Scientist: What is the target, and what does the binder look like at the start?

Colleague: The target is a tail-collar fiber protein, a type of protein found in bacteriophage tails; the sequence may cover only one domain. The binder is an antibody Fv, a heavy and a light variable domain. Residues are numbered sequentially along each chain.

Target sequence: MAIEAVVVTAFREKIAAHLAGKGTLKPIRFMAFGVGGHDSDGNPIMPAEGQTALKDERLRKELSVITQEDTLSVTGTGVIEKAEMVDMALSEAGLLDADGELVAVKNFAPKIKEADERYECSMLVRF

Starting heavy and light sequences: VH: QVQLVQSGAEVKKPGSSVKVSCKASGYKFALYHIHWVRQAPGQGLEWMGVILPYRGKTDYNQRFKGRVTITADESTSTAYMELSSLRSEDTAVYYCARLGYGEEDGGYWGQGTLVTVSS VL: DIVMTQTPLSLSVTPGQPASISCRSSRSLEASYGITFLHWYLQKPGQSPQLLIYKVSNRAIGVPDRFSGSGSGTDFTLKISRVEAEDVGVYYCSQDFYLRVTFGQGTKLEIK

Computed backbone of the complex, before any changes:
Amino acid sequence: MAIEAVVVTAFREKIAAHLAGKGTLKPIRFMAFGVGGHDSDGNPIMPAEGQTALKDERLRKELSVITQEDTLSVTGTGVIEKAEMVDMALSEAGLLDADGELVAVKNFAPKIKEADERYECSMLVRF
Amino acid sequence: QVQLVQSGAEVKKPGSSVKVSCKASGYKFALYHIHWVRQAPGQGLEWMGVILPYRGKTDYNQRFKGRVTITADESTSTAYMELSSLRSEDTAVYYCARLGYGEEDGGYWGQGTLVTVSS
Amino acid sequence: DIVMTQTPLSLSVTPGQPASISCRSSRSLEASYGITFLHWYLQKPGQSPQLLIYKVSNRAIGVPDRFSGSGSGTDFTLKISRVEAEDVGVYYCSQDFYLRVTFGQGTKLEIK
């Protein structure tokens, strides 16, 4: 599945700092998955403006594919294997850079991960 | 507000069974695991097992193999733990808990149910 | 299952002084790429346990910054920089690797 992620404020600040000659930017490398993206009623939560991590990260995977479909976007693909996150209510995903810092996040309605399912998740970031 | 309210204290004879209830409110019961943890007098916490109400999927501590059964009733938002073949060593406070490990969700515990096993 | 071993099992501390509790697991609690499923609970007298620290070093909501956690792999530490009277109770480390939970034996903290 493909989902459009929201770039977090902390990453936008890194971009601005880099343009001011301060610090470096790292390529995306990981996708994080978690169970904290929904409220007690099962509705997706809007990511907080200052969010720096998933609310309850349970799995981190190296991206299997990184592509650019156009010059103003990047897509990363992460995979949840059959034995991973079994019986967990997946409701958040994030793209992380090579230092493991959050770049973008998407929260969604919880989906219980079944033991016989392999999920491919593609996250698109637009600039 | 999330609450877990457990049934009252019980006194049981060796060889019998006990069934403790845990009524959940304030959240979507089917979506969250309920764990059962016991604490014998003056002792530490011991995990007994877990259920996901959505599918009734359970997992158990092997120390209780064959003696513990955890169930859930979505229509009443209530989880149950039944412990059979009771011994005096089963005297403990029994807790249900919806565990959580996040900035805004540190988990929720029931008030505990004292089960006393005596002749 | 994963065995969690705490030391010491009992502490007596003068108010305002630091305290340190160690927890060792029988196998690594570290998942791929650095997630570590080690948590700390406090059970105050007469109360149910409450989460104090999650995933090694993250403070739960409302937990004062005098509490800190550290460690990796199999060795973890909870520190209290200045013990207050309200910190009295039993501290447990725990792990929840794939929904199977185990607890350490507990460390009782008392005020001198």
């Amino acid at each position: 599945m493909a989902i459009e992620a929201v770039v977090v404020t902390a990453f936008r600040e890194k971009i601005a700092a880099h343009l001011a000659g301060k610090g470096t930017l790292k390529p995306i490398r990981f996708m994080a998955f978690g169970v904290g993206g929904h409220d007690s009623d099962g509705n997706p939560i809007m990511p907080a403006e200052g969010q720096t991590a998933l609310k309850d990260e349970r799995l981190r995977k190296e991206l299997s594919v990184i592509t650019q479909e156009d010059t103003l976007s990047v897509t990363g693909t992460g995979v949840i294997e059959k034995a991973e996150m079994v019986d967990m209510a997946l409701s958040e995903a994030g793209l992380l850079d090579a230092d493991g810092e959050l770049v973008a996040v998407k929260n969604f309605a919880p989906k219980i991960k079944e033991a016989d399912e392999r999920y491919e998740c593609s996250m698109l970031v637009r600039f | 507000q999330v609450q877990l309210v457990q049934s009252g204290a019980e006194v049981k004879k060796p060889g019998s069974s006990v069934k403790v209830s845990c009524k959940a409110s304030g959240y979507k019961f089917a979506l969250y695991h309920i764990h059962w943890v016991r604490q014998a007098p003056g002792q530490g916490l011991e995990w007994m097992g877990v259920i996901l109400p959505y599918r009734g999927k359970t997992d158990y501590n092997q120390r209780f193999k064959g003696r513990v059964t955890i169930t859930a009733d979505e229509s009443t938002s209530t989880a149950y733990m039944e412990l059979s073949s009771l011994r005096s060593e089963d005297t403990a406070v029994y807790y249900c808990a919806r565990l959580g490990y996040g900035e805004e969700d540190g988990g929720y515990w029931g008030q505990g149910t004292l089960v006393t096993v005596s002749s | 299952d994963i065995v969690m071993t705490q030391t010491p099992l009992s502490l007596s501390v003068t108010p305002g002084q630091p305290a340190s509790i160690s927890c060792r697991s029988s196998r690594s609690l570290e998942a791929s790429y650095g997630i570590t499923f080690l948590h700390w609970y406090l059970q105050k007298p007469g109360q149910s346990p409450q989460l104090l620290i999650y995933k090694v070093s993250n403070r739960a909501i409302g937990v004062p910054d005098r509490f800190s956690g550290s460690g990796s792999g199999t060795d973890f530490t909870l520190k209290i920089s200045r013990v207050e009277a309200e910190d009295v109770g039993v501290y447990y480390c725990s792990q929840d690797f794939y929904l199977r939970v185990t607890f350490g034996q507990g460390t009782k903290l008392e005020i001198k």

Scientist: What does the site offer?

Colleague: It offers strands with Arg58, Leu59, Arg60, Asp87, Met88, Ala89 and Ile112, plus loops around His38 to Gly42, Lys55 to Glu57, Val86, Pro110 and Glu114. Charges of both signs therefore sit beside small greasy patches. Every structure and every effect on binding here is computed, read from a prediction model's view of the interface; nothing is measured.

Scientist: Start with heavy p.Tyr32Val, in the first heavy loop.

Colleague: Computed binding goes down sharply, so the reference stays as it is. Tyr32 hydrogen-bonds to target His38 and to the backbone of target Asp39, and packs against target Ser40. Val32 has no reliably modelled position. Valine is smaller and has no polar group, which probably costs those bonds.

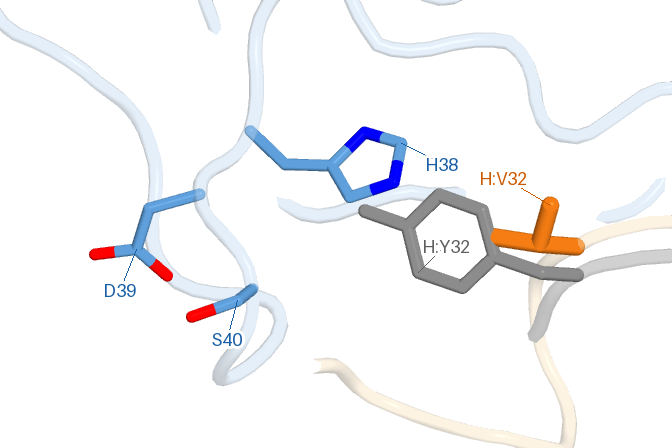
Close-up of heavy p.Tyr32Val, with the old side chain in gray, the new one in orange, and target His38, Asp39 and Ser40 in blue. In every panel, a dashed line is a polar contact in that particular model; some don't hold up in repeat predictions, and the text doesn't count them.

Scientist: And light p.Tyr33Pro, in the first light loop?

Colleague: Predicted affinity is higher, and the change joins the reference. That happens even though Tyr33 packs on target Phe30, Arg60, Lys61 and Glu62 and hydrogen-bonds to Glu62, while Pro33 only grazes Arg60. Nearby, light Ser32 gains a hydrogen bond to the backbone of Arg60, and light Ile35 now packs on target Arg58. Perhaps the smaller side chain lets its neighbors in closer.

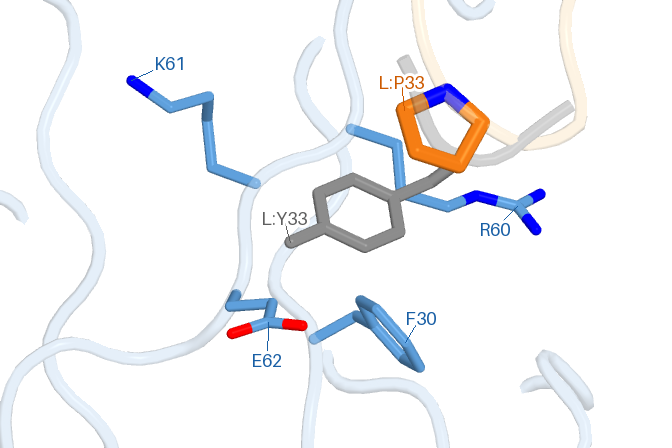
Close-up of light p.Tyr33Pro with target Phe30, Arg60, Lys61 and Glu62.

Scientist: Back to heavy 32, with p.Tyr32Met.

Colleague: Computed binding drops a long way, and the change is not kept. Tyrosine's hydrogen bonds to target His38 and the Asp39 backbone are gone, and Met32 cannot be placed with confidence. Methionine is longer than valine but still nonpolar, so bulk alone does not seem to replace tyrosine's polar group.

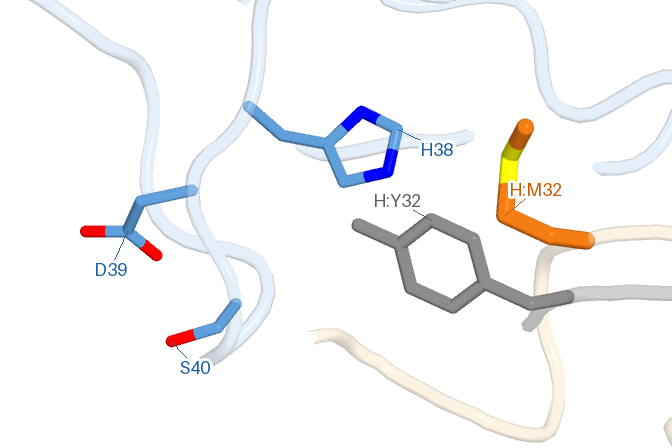
Close-up of heavy p.Tyr32Met with target His38, Asp39 and Ser40.

Scientist: Next, a double mutant: heavy p.Gly102Ser in the third heavy loop, with light p.Ile35Leu in the first light loop.

Colleague: Predicted affinity is higher, and both changes enter the reference. Gly102 grazes target Lys55; Ser102 grazes Lys55 and Asp56. Leu35 keeps isoleucine's packing on target Glu57, Arg58 and Leu59, as expected for a greasy side chain of equal size. The light Pro33 backbone gains a hydrogen bond to Arg60, while the one from Ser32 is lost. These shifts are small, and the pair cannot be separated.

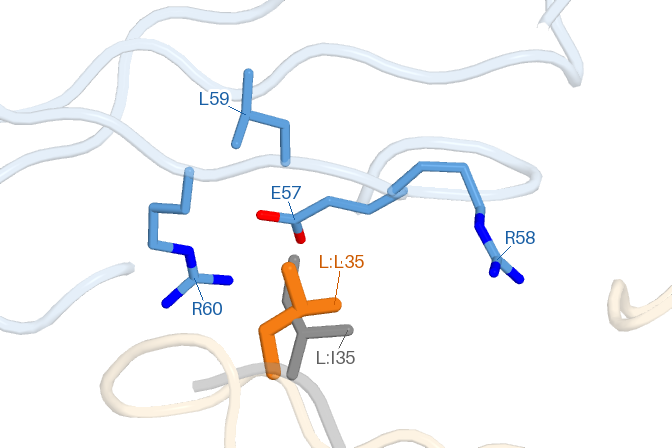
Close-up of light p.Ile35Leu with target Glu57, Arg58, Leu59 and Arg60.

Scientist: What about light p.Leu35Asp with light p.Phe37Met, both in that loop?

Colleague: Computed binding falls steeply, and the reference is unchanged. Leu35 packs on Glu57, Arg58 and Leu59, whereas Asp35 sits near Glu57, and two negative charges probably repel. Met37 still packs on Arg58, as Phe37 does. The Pro33 bond to Arg60 and the salt bridge from light Asp96 to Arg58 both disappear. Asp35 looks the likelier culprit, but the pair does not prove it.

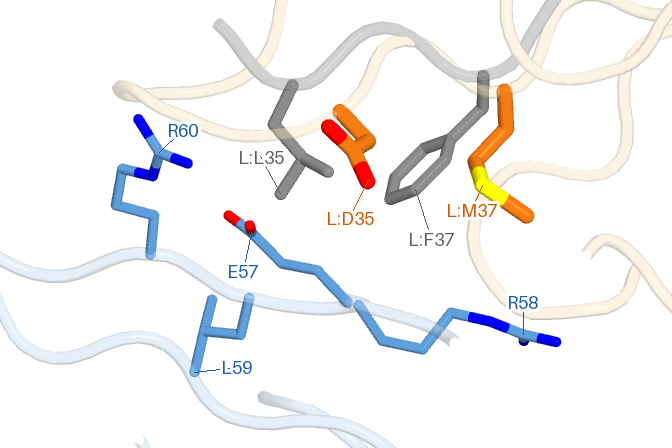
Close-up of light p.Leu35Asp and light p.Phe37Met with target Glu57, Arg58, Leu59 and Arg60.

Scientist: Heavy p.His33Tyr, in the first heavy loop?

Colleague: Predicted affinity is much lower, so His33 stays. The contacts do not explain this: His33 only brushes target Asp87 in this reference, while Tyr33 hydrogen-bonds to the Asp87 backbone and packs on that residue. Tyrosine's extra size may be poorly tolerated here, but that is a guess.

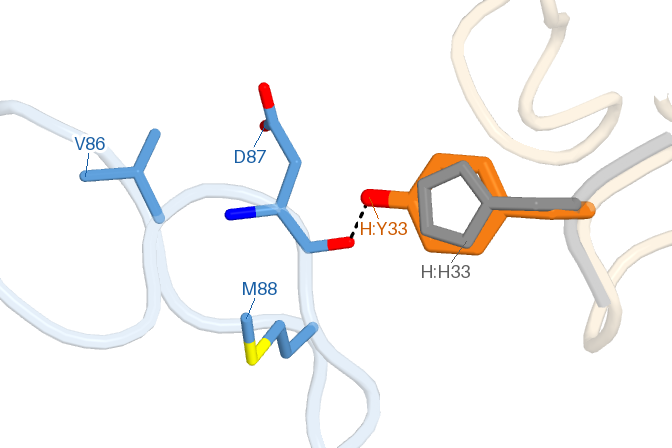
Close-up of heavy p.His33Tyr with target Val86, Asp87 and Met88.

Scientist: Now heavy p.Tyr32Lys together with light p.Lys55Tyr, in the second light loop.

Colleague: Computed binding goes down heavily, and neither change is kept. Tyr32 again loses its bonds to His38 and the Asp39 backbone. Light Lys55 gives up a salt bridge with target Asp56 and a hydrogen bond to the Glu57 backbone. Neither new side chain is placed reliably. Tyrosine has no positive charge to offer Asp56, a plausible part of the loss, though the two effects are mixed.

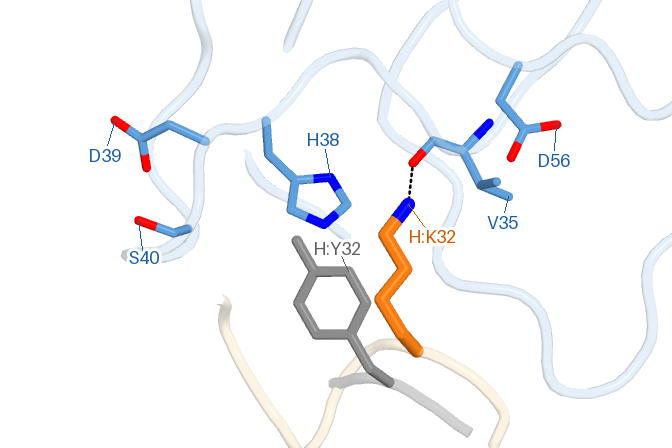
Close-up of heavy p.Tyr32Lys with target Val35, His38, Asp39, Ser40 and Asp56.

Scientist: Heavy p.Tyr101Gln, in the third heavy loop?

Colleague: Computed binding hardly moves, and the reference keeps Tyr101. Tyrosine touches target Lys55, Asp56 and Arg58 only lightly; Gln101 packs on Arg58, but the light Asp96 salt bridge to Arg58 is lost. The gain and the loss may offset each other.

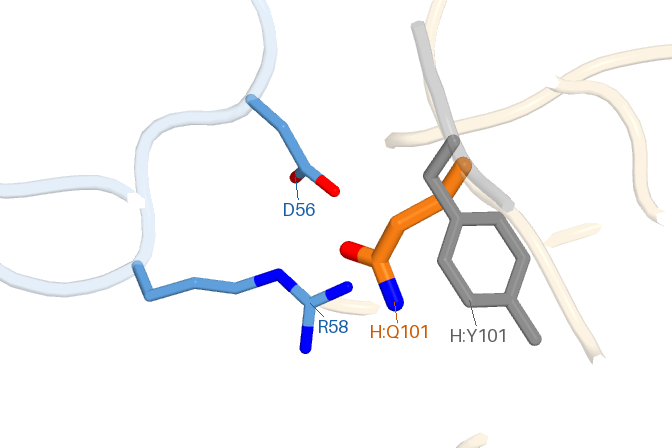
Close-up of heavy p.Tyr101Gln with target Asp56 and Arg58.

Scientist: Then heavy p.Lys28Arg, in the first heavy loop, with light p.Phe37His.

Colleague: Predicted affinity is far lower, and the reference stands. Arg28 keeps what Lys28 has: a backbone-to-backbone hydrogen bond with target Ser40 and packing on target Asp41. His37, however, only skims Arg58, where Phe37 packs, and new packing of light Ser32 on Arg60 does not rescue the mutant. Suspicion falls on the smaller, more polar His37, without proof.

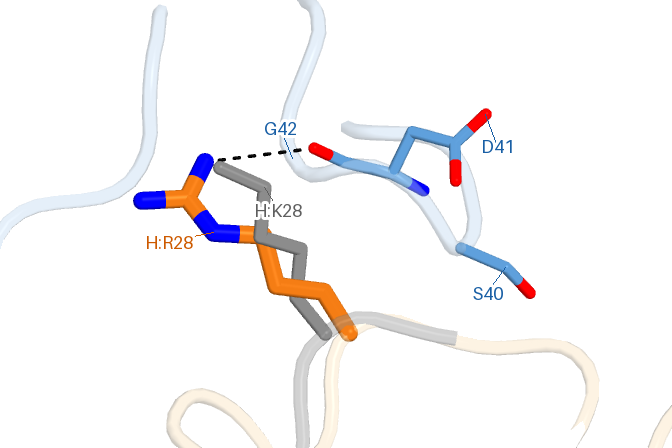
Close-up of heavy p.Lys28Arg with target Ser40, Asp41 and Gly42.

Scientist: Light p.Leu35Phe with light p.Phe37Val?

Colleague: Computed binding drops sharply, and the reference is retained. Phe35 leaves Arg58 and Leu59 to pack on target Leu54, Asp56 and Glu57, Val37 just grazes Arg58, and light Lys55 loses its bond to the Glu57 backbone. Some contacts appear: heavy Arg55 packs on target Glu114, heavy Arg98 bonds to Ser40, and light Ser32 bonds to Glu57. Possibly residue 35 is now too big and residue 37 too small, but the two are not tested apart.

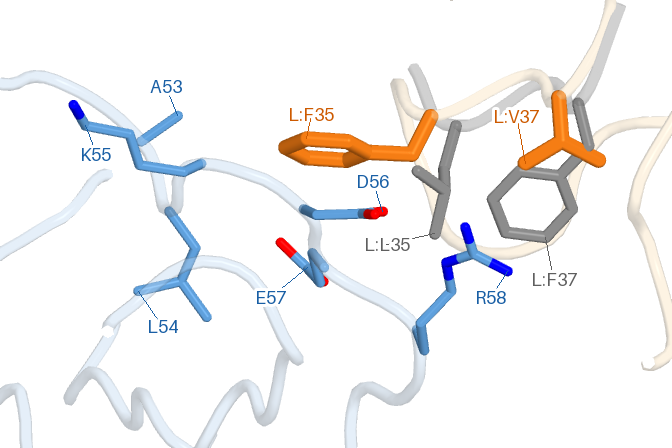
Close-up of light p.Leu35Phe and light p.Phe37Val, the old binder laid onto the new pose, with target Ala53, Leu54, Lys55, Asp56, Glu57 and Arg58.

Scientist: Light p.Ser32Asp, next to Pro33?

Colleague: Predicted affinity is essentially level, so Ser32 remains. Serine barely meets target Arg60, while Asp32 packs on it. Opposite charges should suit each other, yet no salt bridge appears, which may be why nothing is gained.

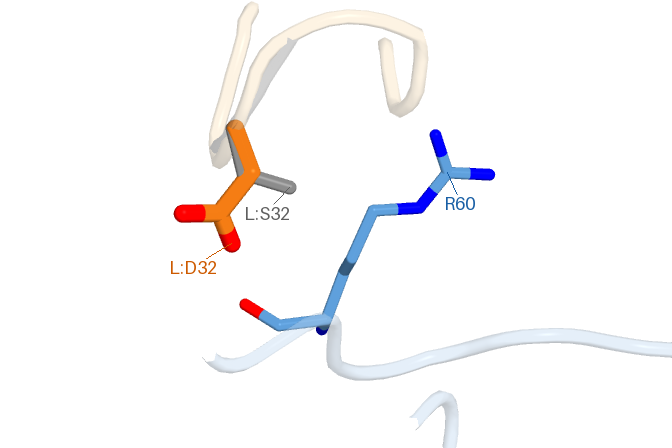
Close-up of light p.Ser32Asp with target Arg60.

Scientist: Heavy p.Leu31Met, in the first heavy loop, plus light p.Phe37Gln?

Colleague: Computed binding is much lower, and both changes are dropped. Met31 keeps Leu31's packing on target Pro110 and adds Ile112. Light Ser32 also gains packing on Arg60 and a hydrogen bond to its backbone. Gln37, though, only skims Glu57 and Arg58. Losing the aromatic ring at 37 may outweigh the gains, but the pair leaves that open.

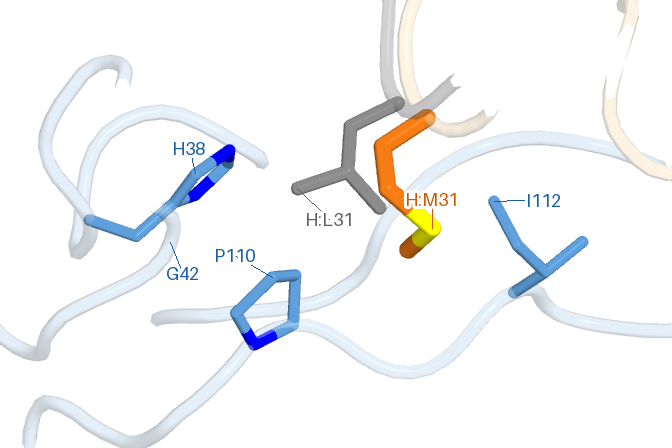
Close-up of heavy p.Leu31Met with target His38, Gly42, Pro110 and Ile112.

Scientist: Heavy p.His33Lys with light p.Phe37Arg?

Colleague: Predicted affinity falls by a wide margin, and the reference holds. His33's light touch on Asp87 and Phe37's packing on Arg58 both vanish, with neither replacement settling into a dependable position. Arg37 would bring a positive charge toward the positive Arg58, a likely problem, but Lys33 may contribute too.

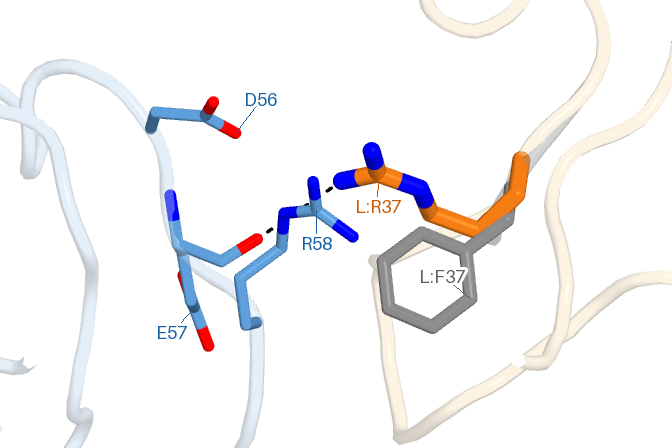
Close-up of light p.Phe37Arg with target Asp56, Glu57 and Arg58.

Scientist: Heavy p.Leu52Ser, in the second heavy loop, with light p.Tyr98Glu, in the third light loop?

Colleague: Computed binding goes up, and both changes move into the reference. Leu52 packs on target Asp87 and Ile112; Ser52 keeps only Asp87. Residue 98 has no steady target contact before or after, and light Leu35 no longer packs on Arg58. The contacts therefore do not account for the gain. A small polar side chain may suit charged Asp87 better, but credit cannot be divided.

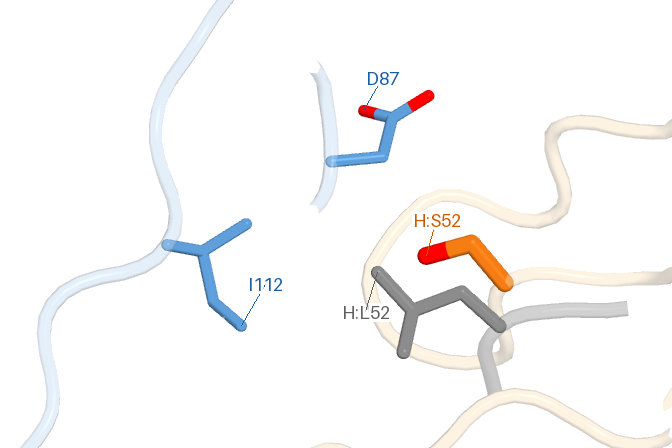
Close-up of heavy p.Leu52Ser with target Asp87 and Ile112.

Scientist: Heavy p.Leu99Phe, in the third heavy loop?

Colleague: Computed binding stays about where it is, and Leu99 is kept. Neither side chain has a steady target contact, which fits the flat result. The one shift is that light Lys55 no longer sits close to the like-charged Arg58.

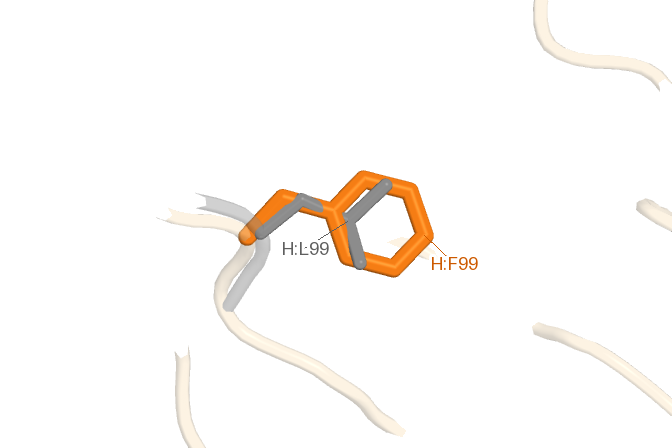
Close-up of heavy p.Leu99Phe, with no target residue near enough to be drawn.

Scientist: And heavy p.Tyr32Phe with light p.Asp96Thr, in the third light loop?

Colleague: Predicted affinity is drastically lower, and the reference is not altered. Phe32 keeps the ring but lacks the hydroxyl, and the hydrogen bond to His38 is lost. Thr96 has no charge, and the salt bridge to Arg58 goes. Neither new residue is placed confidently. Both losses could matter, and this mutant cannot rank them.

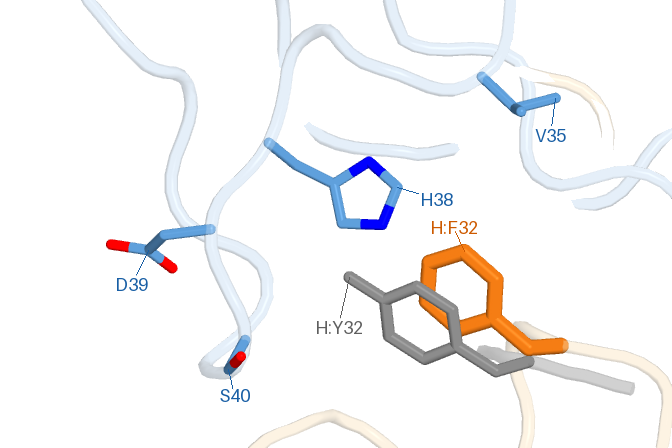
Close-up of heavy p.Tyr32Phe, laid onto the earlier design's pose, with target Val35, His38, Asp39 and Ser40.

Scientist: So which design comes out best overall?

Colleague: The last reference, which carries light p.Tyr33Pro, p.Ile35Leu and p.Tyr98Glu and heavy p.Gly102Ser and p.Leu52Ser. Its predicted affinity is far higher than the starting design's.

Final heavy and light sequences: VH: QVQLVQSGAEVKKPGSSVKVSCKASGYKFALYHIHWVRQAPGQGLEWMGVISPYRGKTDYNQRFKGRVTITADESTSTAYMELSSLRSEDTAVYYCARLGYSEEDGGYWGQGTLVTVSS VL: DIVMTQTPLSLSVTPGQPASISCRSSRSLEASPGLTFLHWYLQKPGQSPQLLIYKVSNRAIGVPDRFSGSGSGTDFTLKISRVEAEDVGVYYCSQDFELRVTFGQGTKLEIK

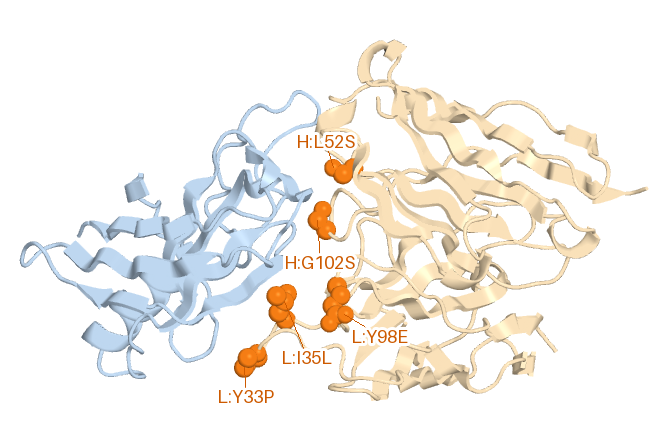
The whole final complex, target in pale blue and binder in pale orange, with the side chains that differ from the start as orange spheres.

Scientist: What does this target want from a binder?

Colleague: The predictions favor tyrosine at heavy 32 most clearly: valine and methionine each fail alone, and lysine and phenylalanine fail in pairs. It needs a ring with a hydroxyl facing His38. Heavy 33 favors histidine; tyrosine alone is much worse, and lysine fares badly in a pair.

On the light chain, proline at 33 beats tyrosine, and a mid-sized greasy residue suits 35, where aspartate and phenylalanine appear only in losing pairs. Phenylalanine at 37 packs on Arg58; methionine, histidine, valine, glutamine and arginine all lose there, but always alongside another change, so its importance is likely rather than shown.

Charge pairing also features in the final model: heavy Arg55 with Glu114, heavy Glu104 with Lys55, light Lys55 with Asp56, and light Asp96 with Arg58. The last is less certain, since heavy p.Tyr101Gln loses it at no computed cost. Heavy 52 seems to accept a small polar residue, while light 32 and heavy 99 and 101 tolerate the single changes tried.

What to avoid is a nonpolar side chain at heavy 32 and, more tentatively, negative charge beside Glu57 or positive charge beside Arg58. Extra contacts alone are a poor guide: heavy p.His33Tyr gains them and still has much lower predicted affinity.